# Nanobody variants against a TnpB family protein

The target was an RNA-guided endonuclease of the TnpB family from Aerococcus.

Target sequence: QHIDYLQQFSQNAYKFGQAELLCRKGKWFLHVSASKEIDSPDETNIQRIVGIDRGLRQILTIADDTAHTTFYSDKSLMKKRRRFKKLRQSLQAKNTKSSRRRLKTIERRENRWMNDVNHQLSKTLVDRYGANTLFVVEDLTNVTFNTTHHRKQDARYEHHSWRFFDFEEKLMYKALESGSQVLKVSAQFTSQRCPKCESIDRANRQQDKHLFTCQNCGYQSNDDRVAAINIQELGHRYLSSEKNPRFEKVVPIQNY

Starting nanobody, numbered sequentially along the chain: QVQLVETGGGLVQPGGSLRLSCTASGFLLNLFLMNWVRQAPGKGLEWLSRIRYTFDPIKYADSVKGRFTISRDNAKNTLYLQMNSLQPDDTAVYFCARSPYSTSTQNGKYYSWGQGTQVTVSS

Nothing was tested in the laboratory; all structures and effects on binding were computed.

## Step 1

The binder's Tyr53 was changed to Leu, Pro100 to Ala and Tyr101 to Leu. On the target, Tyr53 had rested against Glu233 and His236, Tyr101 had leaned on Arg237, and Pro100 had grazed Ser240.

Predicted affinity was far lower, so the starting design remained the parent. The variant could not be placed reliably. Leucine may have been a poor replacement for broad rings lying on a helix, but no substitution was tested alone.

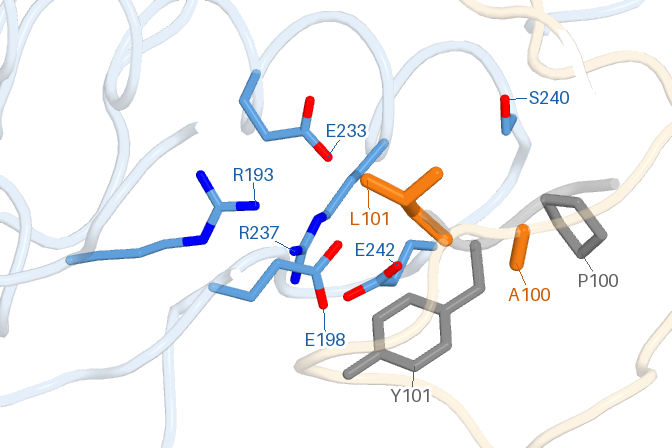
Tyr101 to Leu and Pro100 to Ala on the parent's pose, with old side chains gray, new ones orange, and target residues including Arg237 and Ser240 blue. Here and below, any dashes link polar atoms that lie close in one sampled model; some don't hold up in repeat predictions, and the text doesn't count them.

## Step 2

The binder substitutions were Asn30 to Arg, Thr54 to Gln and Thr105 to Ile. Asn30 had brushed target His236 and Thr54 target Asp65, while Thr105 had no stable partner.

The combination was computed to be favorable and became the parent. In a shifted pose, Arg30 formed a salt bridge with target Asp65 and a hydrogen bond to the backbone of target Gln47. Ile105 and the binder's Trp47 settled against target Tyr256, while Gln54 made only glancing contacts. Charge pairing and added nonpolar contact could both have contributed.

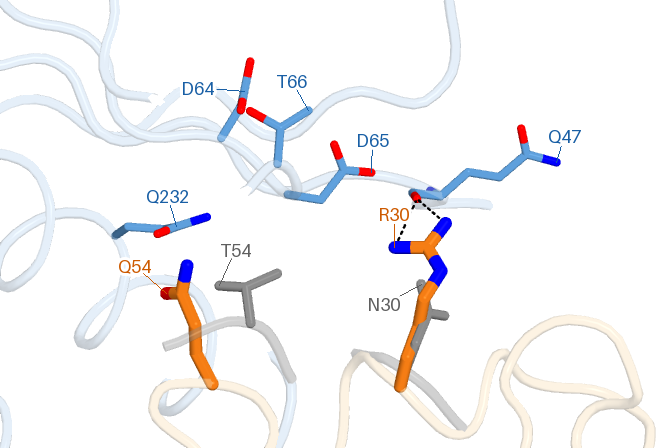
Thr54 to Gln and Asn30 to Arg, with target Gln47, Asp65 and Gln232.

## Step 3

In the binder, Phe55 went to Asn, Tyr101 to Val and Ile105 to Arg. Phe55 had lain against target Pro195, Lys196, Tyr219 and Ile229, and Ile105 against target Tyr256. Tyr101 had both packed against and hydrogen-bonded to target Glu198 and Arg237.

Computed binding went down. The pose moved, Asn55 only skimmed target Thr66, Val101 retained just the packing on Arg237, and Arg105 found no lasting partner. Lost nonpolar contact and hydrogen bonds were plausible causes.

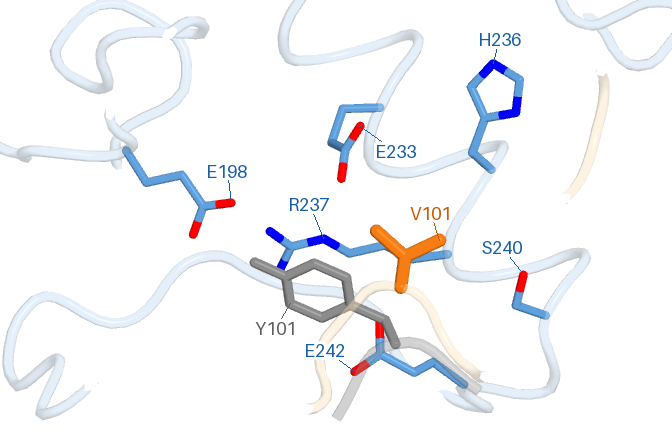
Tyr101 to Val, with target Glu198 and Arg237.

## Step 4

This step changed binder Lys59 to Leu, Arg98 to Met and Tyr101 to Phe. Lys59 had grazed target Tyr256, Arg98 had formed a salt bridge with target Asp42, and Tyr101 had engaged target Glu198 and Arg237.

The calculation disfavored the variant. Leu59 and Met98 held no steady contacts. In an altered pose, Phe101 lay on target His236 and Arg237 and made a backbone hydrogen bond to target Glu242. Removing the arginine's charge or the tyrosine's hydroxyl may have outweighed these contacts.

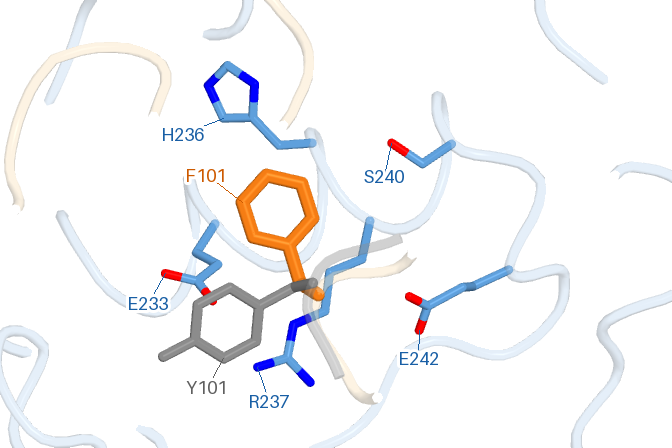
Tyr101 to Phe, with the parent overlaid on the new pose, near target His236, Arg237 and Glu242.

## Step 5

The binder received Leu31 to Gly, Phe32 to Tyr and Arg52 to Tyr. Leu31 had nestled against target Ile46 and Gln47, with a backbone hydrogen bond to target His236. Phe32 had covered target Leu239 and Ser240. Arg52 had paired with target Glu198 and Glu233, close to the target's positive Arg193 and Arg237.

These changes were predicted to be strongly deleterious, and no dependable pose emerged. Weakening a hydrophobic patch while removing salt bridges probably cost too much.

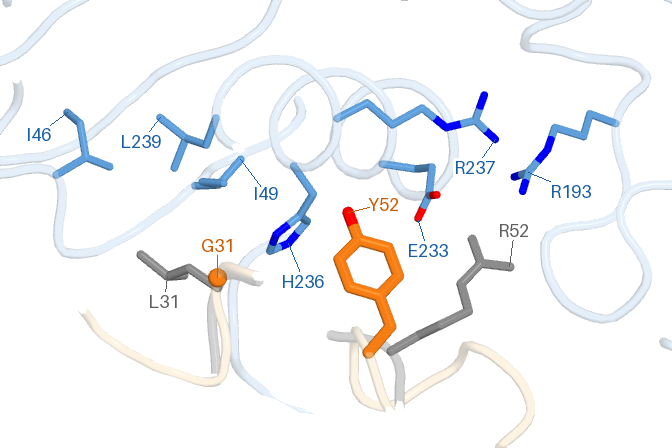
Arg52 to Tyr and Leu31 to Gly on the parent's pose, with target Ile46, Glu233 and His236.

## Step 6

The only substitution was binder Gln54 to Asp. The glutamine had lightly touched target Asp64, Thr66 and Gln232.

Predicted affinity was higher, and Asp54 was carried forward. The binder adopted a different pose, with Asp54 near target Glu233. Like charges repel, so this contact did not explain the gain; the benefit may have come from the new pose as a whole.

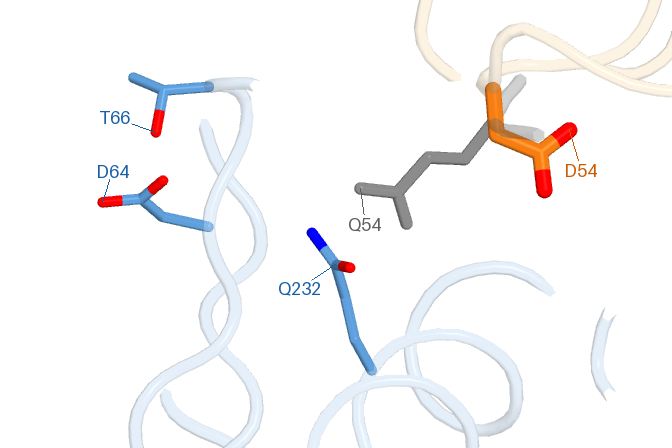
Gln54 to Asp, with target Asp64, Thr66 and Gln232.

## Step 7

Binder Tyr110, which had no persistent contact with the target, was changed to Asn.

The substitution was computed to be unfavorable. Asn110 also lacked a partner, but the pose shifted. Binder Phe55 gained packing on target Pro195, Lys196 and Tyr219, while binder Tyr101 left target His236 and Ser240. Tyr110 may have acted indirectly, by supporting the CDR3 loop.

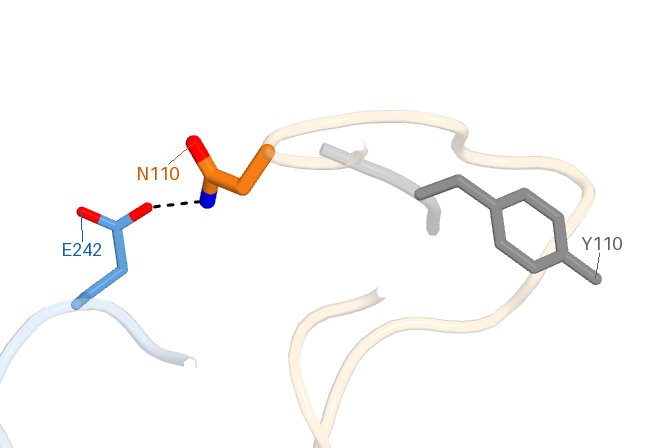
Tyr110 to Asn, with the parent overlaid on the new pose and target Glu242 shown.

## Step 8

Binder Tyr111, which had just reached target Ser240, was changed to Asp.

Computed binding went down sharply. Asp111 brushed target Ser240 and Ser241, and binder Tyr101 again slipped off target His236 and Ser240. So faint an original contact hardly explained the size of the effect, suggesting that this ring also helped position CDR3.

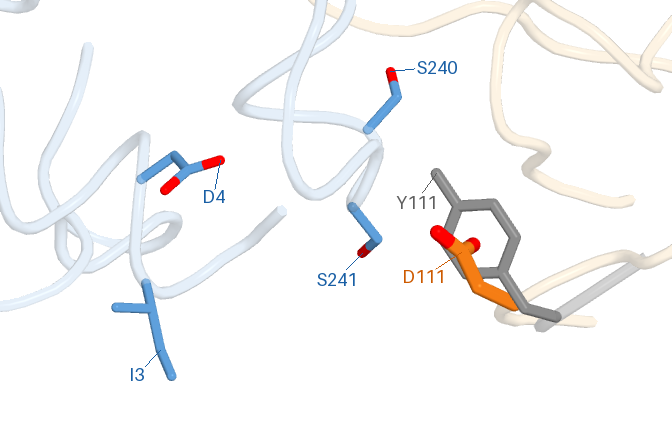
Tyr111 to Asp, with target Ser240 and Ser241.

## Step 9

The binder substitutions were Arg30 to Lys, Ile105 to Leu and Ser112 to Gly. Arg30 had engaged target Asp65 and the backbone of target Gln47. Neither Ile105 nor Ser112 had a steady partner in this parent.

The calculation favored the set, which became the parent. Lys30 kept the salt bridge but lost the hydrogen bond. With a shift in pose, binder Leu105 and Pro100 both met target Glu242. Closer seating of CDR3 was a possible reason, although no single substitution could be credited.

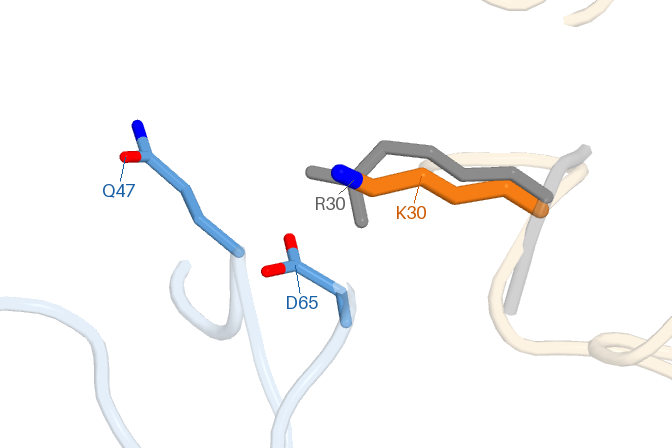
Arg30 to Lys, with target Gln47 and Asp65.

## Step 10

Binder Lys30 went to Arg, Asp54 to Gln and Tyr110 to Asn. Lys30 had paired with target Asp65, Asp54 had sat near target Glu233, and Tyr110 had no regular contact.

Predicted affinity was much lower. Arg30 recovered its hydrogen bond to target Gln47, and Gln54 skimmed target Asp64 through Ala67. However, binder Pro100 lost target Glu242, and binder Tyr101 lost target His236 and Ser240. Steps 6 and 7 pointed to Gln54 and Asn110 as the likelier causes.

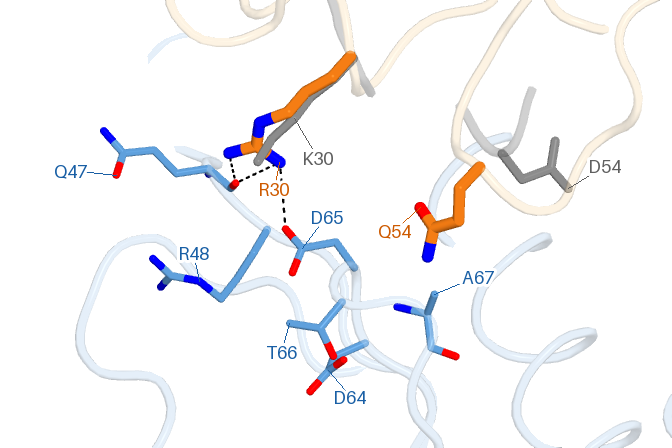
Lys30 to Arg and Asp54 to Gln, with target Gln47, Asp64 and Asp65.

## Step 11

This variant carried Lys30 to Phe, Phe32 to Ser and Leu105 to His. On the target, Lys30 had bridged to Asp65, Phe32 had covered Leu239 and Ser240, and Leu105 had leaned on Glu242.

It was computed to be highly unfavorable, and its placement was uncertain. Phenylalanine cannot form a salt bridge and serine offers little nonpolar surface, so CDR1 may have lost much of its hold.

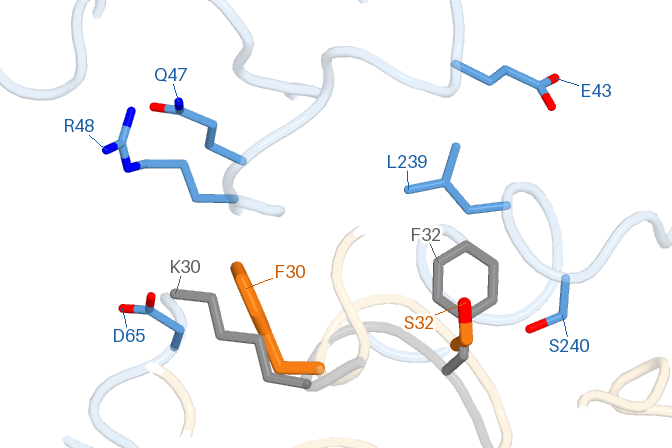
Lys30 to Phe and Phe32 to Ser, with target Asp65, Leu239 and Ser240.

## Step 12

The binder's Arg52 was changed to Lys, Asp54 to Gly and Pro100 to Asp. Arg52 had paired with target Glu233, Asp54 had lain near that glutamate, and Pro100 had rested on target Glu242.

The calculation strongly disfavored this combination. Lys52 bridged to target Glu198 and Glu233, but Asp100 only grazed target Ser240. Binder Tyr101 traded target His236, Ser240 and Glu242 for Glu198. An acid near Glu242, or the loss of Asp54, may have displaced CDR3.

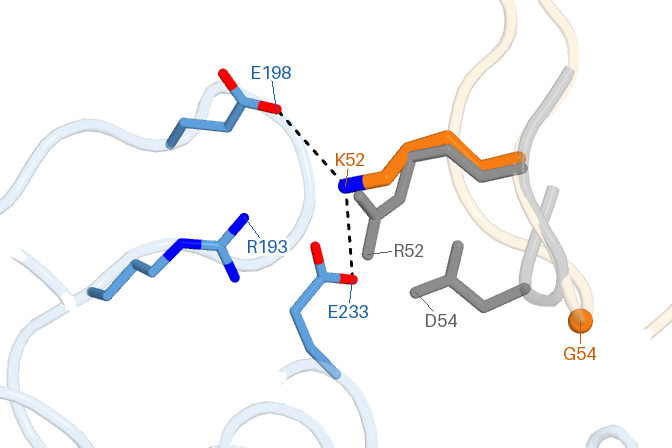
Arg52 to Lys and Asp54 to Gly, with the parent overlaid on the new pose, near target Arg193, Glu198 and Glu233.

## Step 13

The binder received Leu31 to Thr, Thr103 to Ile and Tyr111 to His. Leu31 had fitted among target Ile46, Gln47, His236 and Leu239. Tyr111 had lain on target Ser240, while Thr103 had no stable partner.

Computed binding went down steeply, leaving no trustworthy pose. Threonine was perhaps too short and polar for the leucine's site, and step 8 suggested that replacing Tyr111 also contributed.

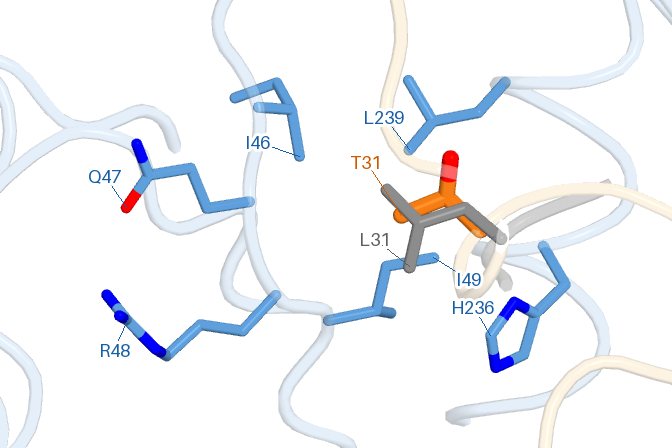
Leu31 to Thr, with target Ile46, Gln47, His236 and Leu239.

## Step 14

Binder Leu31 went to Met, Pro57 to Leu and Pro100 to Ala. Leu31 had occupied the site just described, Pro57 had no lasting contact, and Pro100 had met target Glu242.

The set was predicted to be severely deleterious. Met31 kept the backbone hydrogen bond to target His236, but its packing moved from target Ile46 and His236 toward Arg48 and Ile49. Leu57 and Ala100 made only light contacts, and binder Tyr101 again left target His236 and Ser240 for Glu198. Leucine's branched shape or proline's rigidity could have mattered.

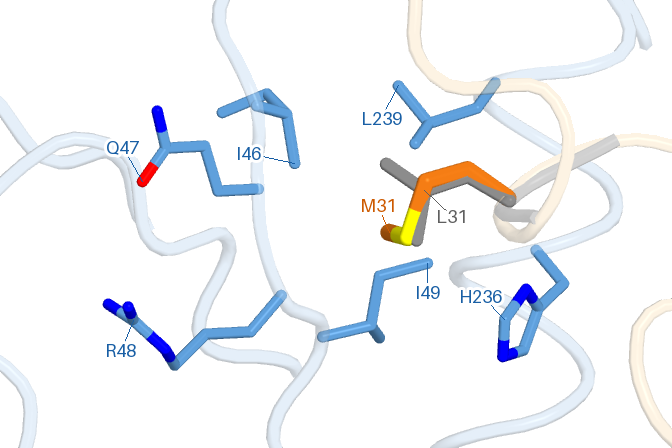
Leu31 to Met, with the parent overlaid on the new pose, among target Ile46, Arg48, Ile49 and Leu239.

## Step 15

The binder substitutions were Tyr53 to Ser, Arg98 to Ala and Tyr111 to Ser. Tyr53 had lain on target Glu233 and His236, hydrogen-bonding to the glutamate. Arg98 had paired with target Glu43, and Tyr111 had rested on target Ser240.

Predicted affinity was far lower, and the complex could not be modelled with confidence. The small replacements presumably supplied neither the aromatic surface nor the charge.

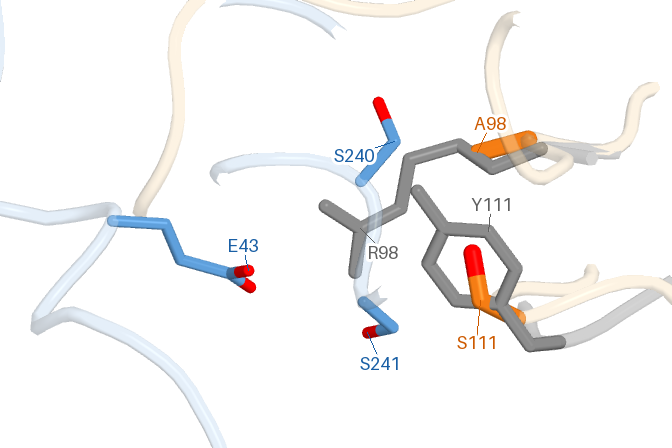
Tyr111 to Ser and Arg98 to Ala on the parent's pose, with target Glu43, Ser240 and Ser241.

## Step 16

Binder Asp54, which had sat close to target Glu233, was changed to Gln.

This was computed to be strongly unfavorable. Gln54 gained a hydrogen bond to target Gln232, but binder Pro100 came away from target Glu242, and binder Tyr101 from target His236 and Ser240. Together with step 6, this suggested that aspartate helped set the overall pose.

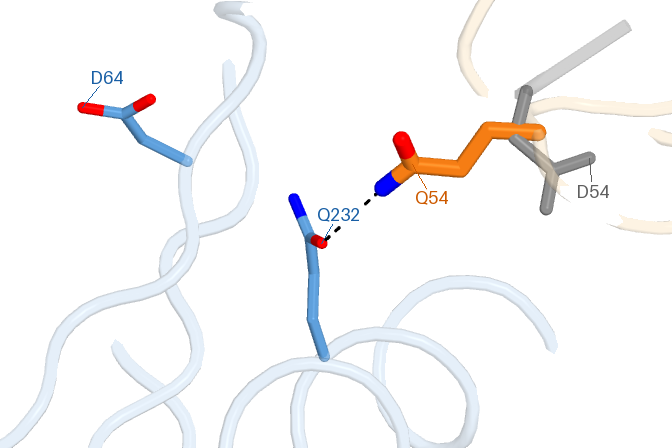
Asp54 to Gln, with target Asp64 and Gln232.

## What the predictions favored

The best design came from step 9 and differed from the start by Asn30 to Lys, Thr54 to Asp, Thr105 to Leu and Ser112 to Gly. Its predicted affinity was far higher than the start's, and its interface was modelled with moderate confidence.

Final sequence: QVQLVETGGGLVQPGGSLRLSCTASGFLLKLFLMNWVRQAPGKGLEWLSRIRYDFDPIKYADSVKGRFTISRDNAKNTLYLQMNSLQPDDTAVYFCARSPYSTSLQNGKYYGWGQGTQVTVSS

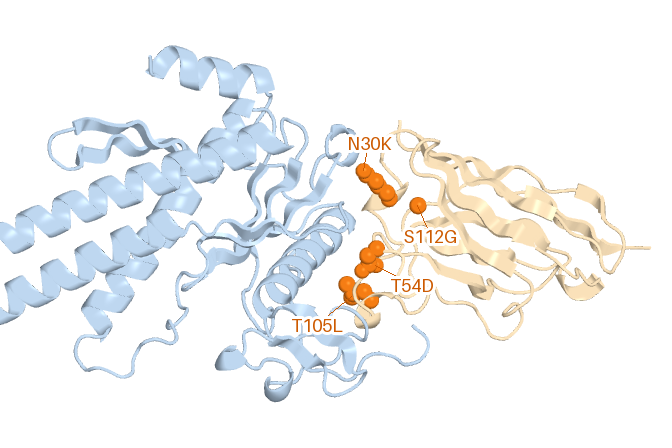
The final complex, with the target pale blue, the binder pale orange and side chains differing from the start as orange spheres.

In CDR1, the predictions favored a positive residue at position 30 facing target Asp65, with hydrophobic Leu31 and Phe32 covering the patch around target Ile46 and Leu239. In CDR2, they favored Arg52 and Tyr53 at target Glu233, and Asp over Gln at position 54 despite the nearby like charge.

In CDR3, the preferred arrangement placed Arg98 beside target Glu43, Pro100 and Leu105 against target Glu242, and Tyr101 across target His236, Arg237 and Ser240. Binder Tyr110 and Tyr111 appeared to support it. Only positions 54, 110 and 111 were varied alone, so the other preferences were less certain.

The predictions argued against shrinking the aromatic and hydrophobic residues or removing the charges paired with target acids. New hydrogen bonds or salt bridges did not rescue variants in which binder Tyr101 left target His236 and Ser240.